Biochemist: The target is a DUF4279 domain-containing protein from Burkholderiaceae: MHPDSPAPSENILAYATFIISSEDVHPDTWTAFFGVFPSRTITRGKPYLLPSGRLGSRPGKLNLWALESKPAVHSDRLEPHLRYLIDRLSLPRDDLRERVERAGARMRFFCYWDNETGNRVPYVSEATRKLIESIGGVLEIDEYR

The starting design is an 84-residue minibinder: MSDEERDRRARRFARSPSHNPRDLDLSQYSLDELQFMAARLFARMDAAPDPEYVRMAADDFRDEAEARGGDRADVDFLQFRYKQ

Backbone model:
């Protein structure tokens, strides 16, 4: 690591990841459905690339399709990150909830929230919350203090 | 080492960490094993009987991996996977 590189926590206080995981549905299914290339995939039973570009030695235990907001959105608030994912994936989509349920899959909006000071509120608008719930997604906010 | 064996070691360590991280001989572990153990321990930290001890152990694995040129982002991604 370059000694002058900023610490991740200094520059990144919020981001979000849209995730669909399942035991039996190959991640290419979701690429085809959304028409969007994911940030990361894991194919069950196969090694997968880590963020560094290194090929991990472990086979995936589940299929995973993930789209990260972090490369595209530079905000210390959650709402812009979630709106980016919603817009990029053209949510809501009529068939999505049924397809996820039929696949036995889990759909999550996983949020990183840095709150070292204890006084930052992880605001997510009512409209965004309702949209996520309407498509069967789970909003998860992982707070770090 | 197989992924199943690696997973068993991490689960055992995270359930009942009986060793001070400074007493562990980390030279026995590969880069992949160090990052996996760190990620597993971080993912289980809040549920552990002694979260501070588990955090300390996780940090030692991650720090050793980083000293060998490992990328901290890989640990974050692996940790994310185990929270699924």

Where do they meet?

Structural biologist: The structures and binding outcomes here are all predictions, with no measurements behind them. The target offers a sheet bearing Ile19, Ile42 and Phe110, beside a loop from Tyr48 to Leu62 that carries the positive Arg54, Arg58 and Lys61. Binder helices 1 and 2 meet the loop, while helix 4 spans loop and sheet.

Biochemist: Binder Asp3, in helix 1, rests against target Arg58. Is Asp3Pro affinity-enhancing, affinity-reducing or neutral?

Structural biologist: Neutral, by prediction, so the starting design stays. Proline makes no lasting target contact, and the binder shifts, bringing its Asp76 to target Tyr15 and its Leu78 to target Tyr48. Those gains may offset the lost contact.

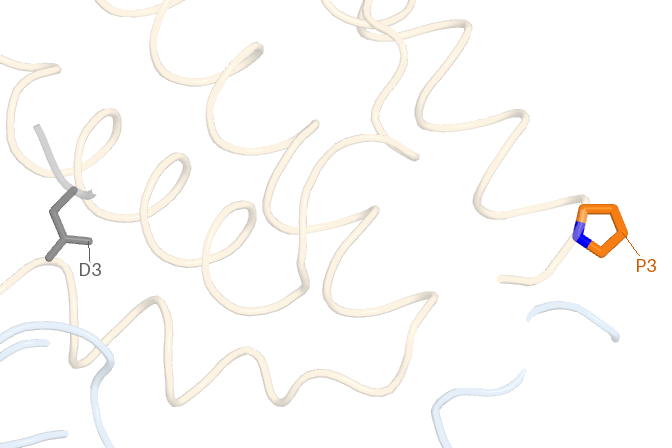
Asp3Pro, with the old binder laid onto the new pose: the old side chain is gray, the new orange, and target residues, otherwise blue, are too distant to draw. Each close-up shows one of several predicted models, with close polar atoms joined by dashes; the text goes by what most predictions agree on, which may be fewer bonds.

Biochemist: Binder Asp32, in helix 2, forms a salt bridge with target Arg54 and a hydrogen bond to Ser57. Is the Asp32Asn mutant a stronger binder?

Structural biologist: No, it's predicted to be weaker, and it has no reliable placement on the target. Asparagine keeps the size but removes the charge, which suggests the salt bridge matters.

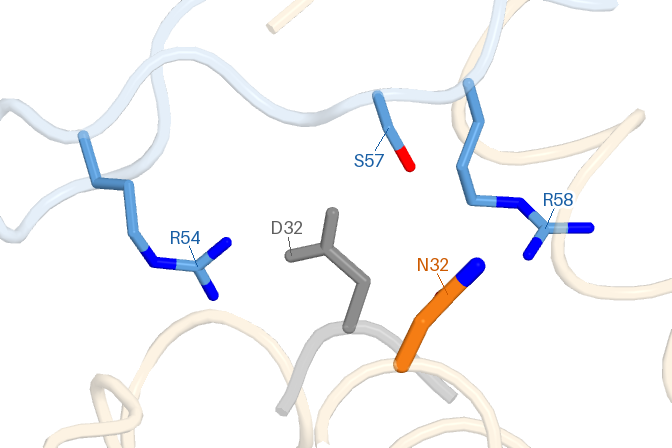
Asp32Asn laid onto the earlier pose, with target Arg54, Ser57 and Arg58.

Biochemist: Binder Leu31, in helix 2, touches target Arg54, while Lys83, in the binder's tail, pairs with target Asp142 and hydrogen-bonds to Tyr144. How would Leu31His/Lys83Asp change engagement?

Structural biologist: It weakens predicted engagement, leaving no trustworthy arrangement to inspect. An aspartate could repel target Asp142, but the two mutations' effects can't be separated.

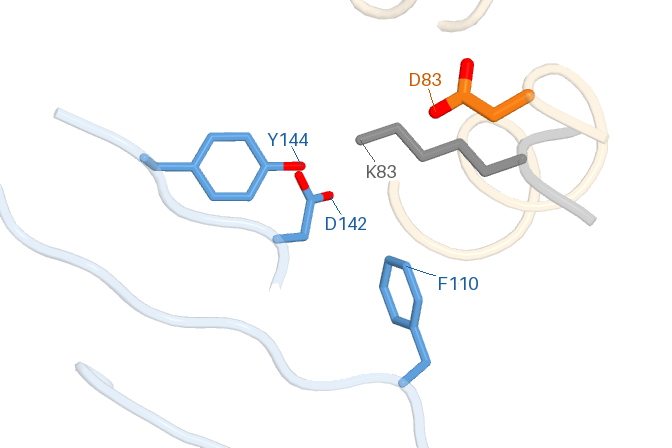
Lys83Asp laid onto the earlier pose, with target Phe110, Asp142 and Tyr144.

Biochemist: What's the outcome of Asp3Glu/Lys83Phe, at the binder positions touching target Arg58 and Asp142, respectively?

Structural biologist: A reduction in computed binding, with the docking uncertain. Phenylalanine cannot make lysine's polar contacts, though either mutation could be responsible.

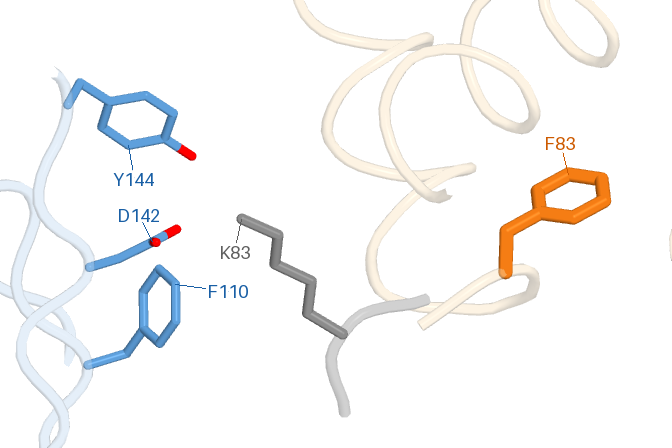
Lys83Phe laid onto the earlier pose, with target Phe110, Asp142 and Tyr144.

Biochemist: Binder Phe36, in helix 2, lies against target Arg58. Where does Phe36Gln stand relative to the best design so far?

Structural biologist: Behind it in predicted binding, without a dependable pose. An aromatic ring can interact favorably with arginine, and neutral glutamine perhaps gives that up without compensation.

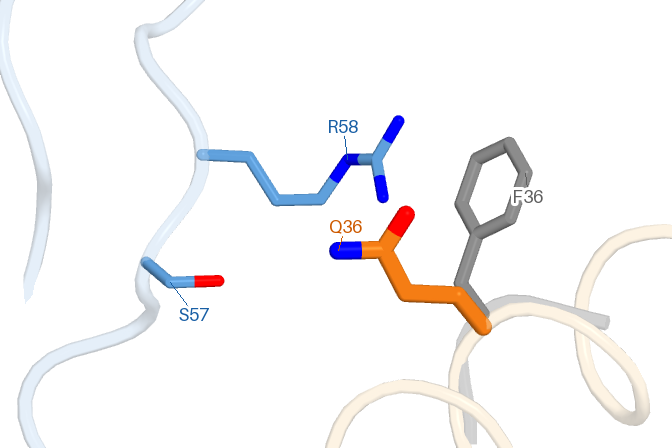
Phe36Gln laid onto the earlier pose, with target Ser57 and Arg58.

Biochemist: Binder Asp74, in helix 4, touches target Leu50 and hydrogen-bonds to Ser52's backbone and side chain. Like binder Asp32, it pairs with target Arg54. Should Asp32Asn/Asp74Trp go into affinity maturation?

Structural biologist: No; it seems to undermine modelled binding, and no clear pose emerges. Both acidic partners of target Arg54 disappear. Since Asp32Asn is unfavorable alone, the tryptophan's share is unknown.

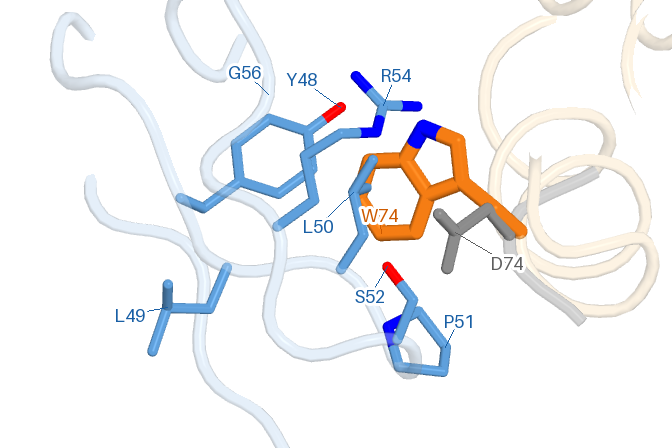
Asp74Trp laid onto the earlier pose, with target residues including Leu50, Ser52 and Arg54.

Biochemist: How would you classify Asp74Glu, at that same contact with target Ser52 and Arg54?

Structural biologist: Affinity-reducing in the prediction, with the binder's placement unresolved. The charge survives, so the extra methylene probably carries the carboxylate beyond its best hydrogen-bonding position.

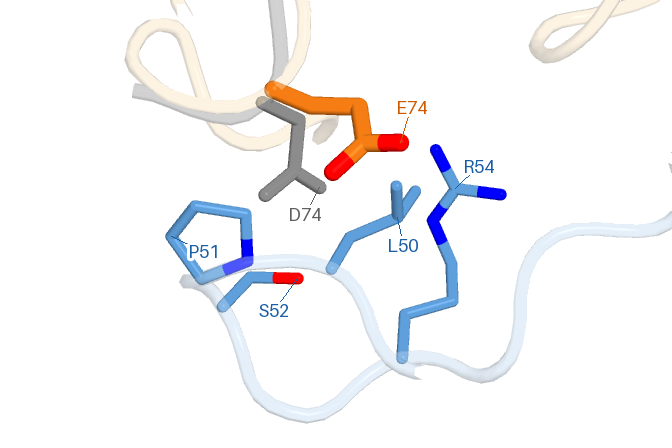
Asp74Glu laid onto the earlier pose, with target Leu50, Pro51, Ser52 and Arg54.

Biochemist: Back to binder Asp3, against target Arg58. Does Asp3Glu alone make a stronger binder?

Structural biologist: No, a weaker one is predicted, with no convincing pose. The contacts don't explain why proline is tolerated here and glutamate isn't. It also means the loss with Asp3Glu/Lys83Phe can't be pinned on phenylalanine.

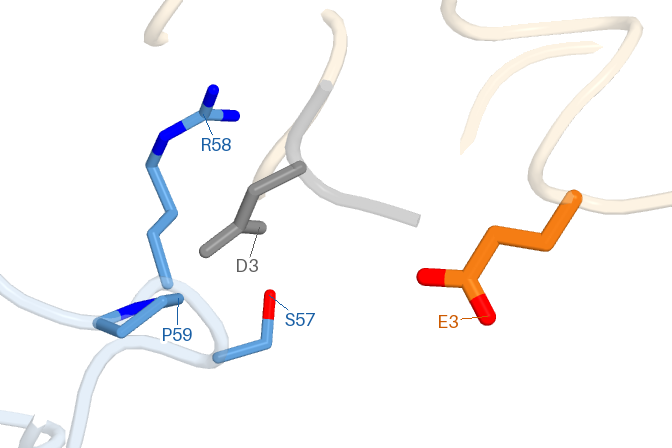
Asp3Glu laid onto the earlier pose, with target Ser57, Arg58 and Pro59.

Biochemist: How would Phe36Glu, replacing the binder's ring against target Arg58, change engagement?

Structural biologist: It strengthens predicted engagement, and this mutant becomes the best design so far. Glu36 only grazes target Ser57 and Arg58. Binder Asp32 now nestles against Ser57, while binder Asp3 and the positive Arg6 no longer sit close to Arg58. Since similarly sized glutamine fares worse, the likely benefit is negative charge near this basic loop, which can act without tight contact.

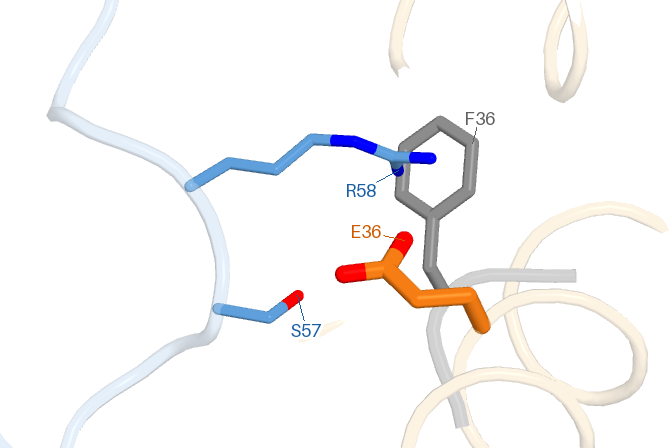
Phe36Glu, with target Ser57 and Arg58.

Biochemist: With Phe36Glu carried forward, the binder's terminal Gln84 hydrogen-bonds to target Arg108 and, through its backbone, to Arg106. What's the outcome of Gln84Arg?

Structural biologist: A reduction in expected binding. Arginine keeps the backbone bond and gains a salt bridge with target Glu23, but the binder moves. Its Lys83 switches from target Asp142 to Glu140, and its Asp32 loses the packing against Ser57. The rearrangement may cost more than the new bridge provides.

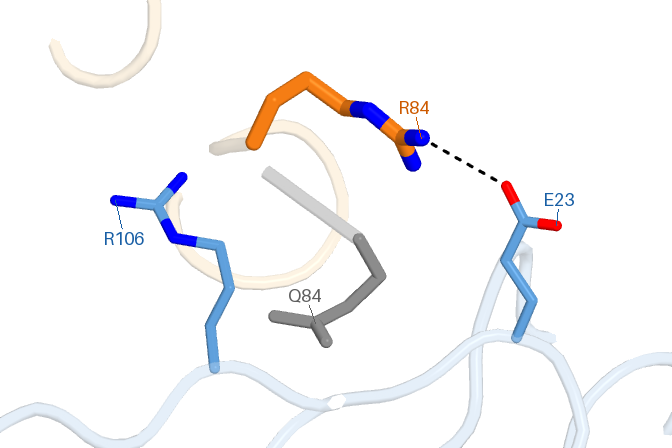
Gln84Arg, with the old binder laid onto the new pose, beside target Glu23 and Arg106.

Biochemist: Binder Phe77, in helix 4, sits among target Arg40, Ile42, Tyr48, Leu50 and Pro51. Where does Phe77Glu stand against the best design so far?

Structural biologist: Far behind in predicted binding, with no credible docking. This largely hydrophobic pocket presumably suits a ring, whereas a carboxylate would shed water at a cost that target Arg40 apparently can't repay.

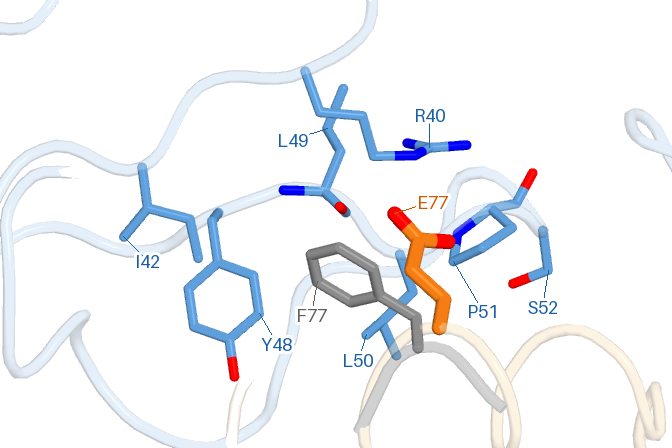
Phe77Glu laid onto the earlier pose, with target residues including Arg40, Ile42, Tyr48, Leu50 and Pro51.

Biochemist: Binder Lys83 still pairs with target Asp142. Should Lys83Val go into affinity maturation?

Structural biologist: No; it seems to lower computed binding. Valine just brushes target Arg106, and in the shifted pose binder Arg81 loses its packing against target Tyr48, and binder Gln84 its bond to Arg108. A short nonpolar side chain probably serves poorly near the sheet's acidic residues.

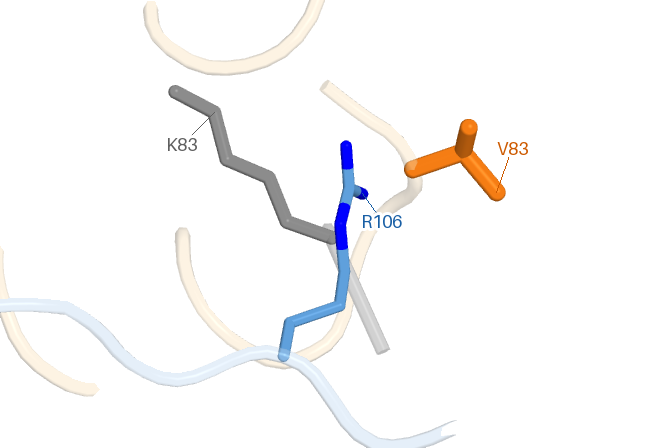
Lys83Val, with the old binder laid onto the new pose, beside target Arg106.

Biochemist: Binder Asp74 still holds target Leu50, Ser52 and Arg54. How would you classify Asp74His?

Structural biologist: Strongly affinity-reducing, by prediction, and its position on the target is uncertain. Histidine is bulkier and lacks the negative charge. Taken with Asp74Glu, this suggests the site needs both aspartate's charge and its short reach.

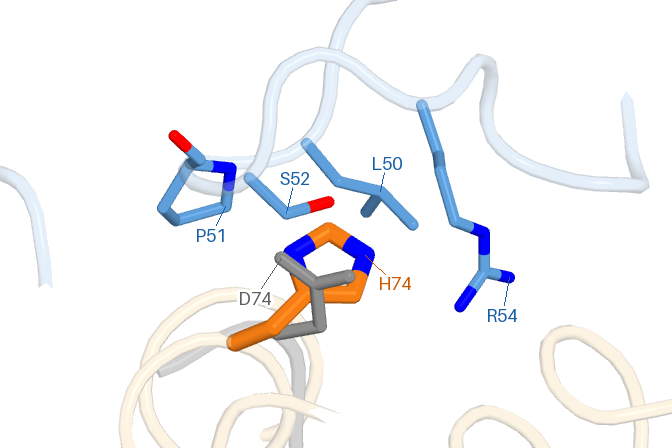
Asp74His laid onto the earlier pose, with target Leu50, Pro51, Ser52 and Arg54.

Biochemist: Binder Arg81, in helix 4, leans on target Tyr48 and hydrogen-bonds to it and to Pro59's backbone. Is the Arg81Gln mutant a stronger binder?

Structural biologist: Yes, predicted to be far stronger, making it the best design so far. Glutamine fits against target Ile42, Tyr48 and Lys61, hydrogen-bonding to Tyr48 and Lys61's backbone. The binder resettles, with its Arg62 reaching target Tyr144 and its Phe77 reaching Leu64, although its Lys83 loses the Asp142 bridge and its Gln84 the Arg108 bond. A shorter, neutral amide plausibly fits better beside the positive loop.

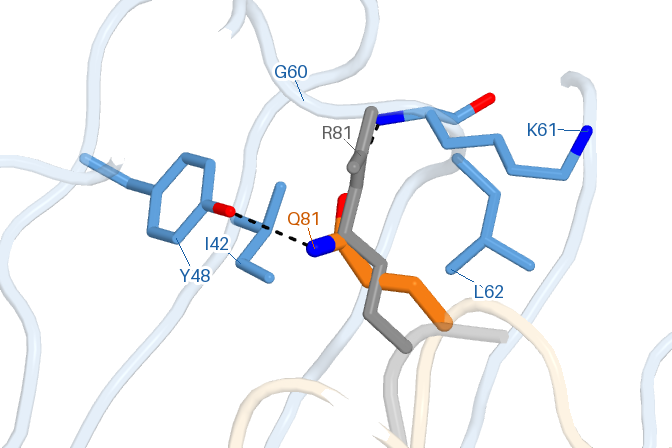
Arg81Gln, with the old binder laid onto the new pose, beside target Ile42, Tyr48, Gly60, Lys61 and Leu62.

Biochemist: In Phe36Glu/Arg81Gln, binder Asp7 in helix 1 skims target Arg58. Binder Asp76 in helix 4 hydrogen-bonds to target Tyr15 and lies near Asp142. How would Asp7Gln/Asp76Thr change engagement?

Structural biologist: It strengthens modelled engagement, so both mutations are carried forward. Gln7 has no persistent target contact, while Thr76 rests on target Phe110. Added packing and less repulsion from Asp142 could explain the gain, but neither mutation appears alone, so neither can take the credit.

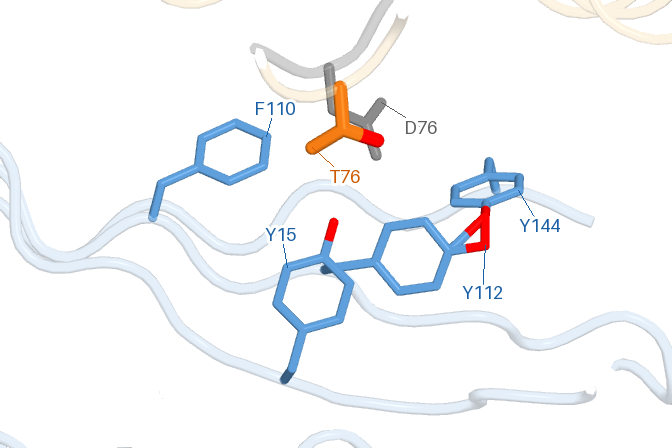
Asp76Thr, with target Tyr15, Phe110, Tyr112 and Tyr144.

Biochemist: Binder Glu36 now lies just within reach of target Tyr48, Ser57 and Arg58. What's the outcome of Glu36Asp?

Structural biologist: No meaningful shift in predicted binding, so glutamate stays. Aspartate makes only glancing contact with target Arg58, consistent with charge mattering more than length here.

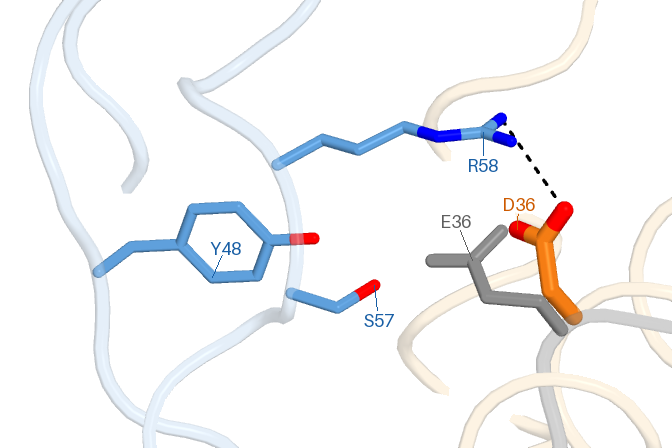
Glu36Asp, with target Tyr48, Ser57 and Arg58.

Biochemist: Which design is best overall?

Structural biologist: Asp7Gln/Phe36Glu/Asp76Thr/Arg81Gln, which has a confidently modelled interface and is predicted to bind far better than the start. Its sequence is: MSDEERQRRARRFARSPSHNPRDLDLSQYSLDELQEMAARLFARMDAAPDPEYVRMAADDFRDEAEARGGDRADVTFLQFQYKQ

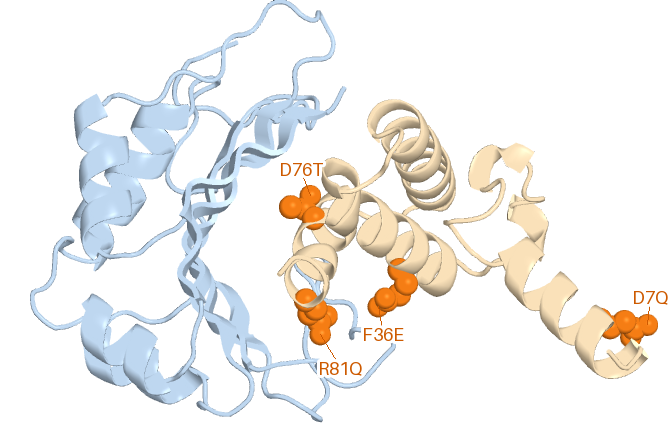
The final complex, with the target pale blue, the binder pale orange and side chains that differ from the start as orange spheres.

Biochemist: What does this target want from a binder?

Structural biologist: The predictions favor an interface built on binder helix 4: a hydrophobic ring at 77 for the pocket around target Tyr48 and Leu50, aspartate at 74 for target Ser52 and Arg54, and a neutral amide at 81 beside target Lys61. Binder Phe80 also covers the sheet, though no mutant probes it.

Facing the basic loop, they favor acids at binder positions 32 and 36, with either length accepted at 36. Binder Gln7 and Thr76 are favored as a pair, and the tail does best keeping Lys83 and Gln84. They argue against neutralizing binder Asp32, enlarging Asp74, putting glutamate at 77 or 3, and placing arginine at 81 or 84.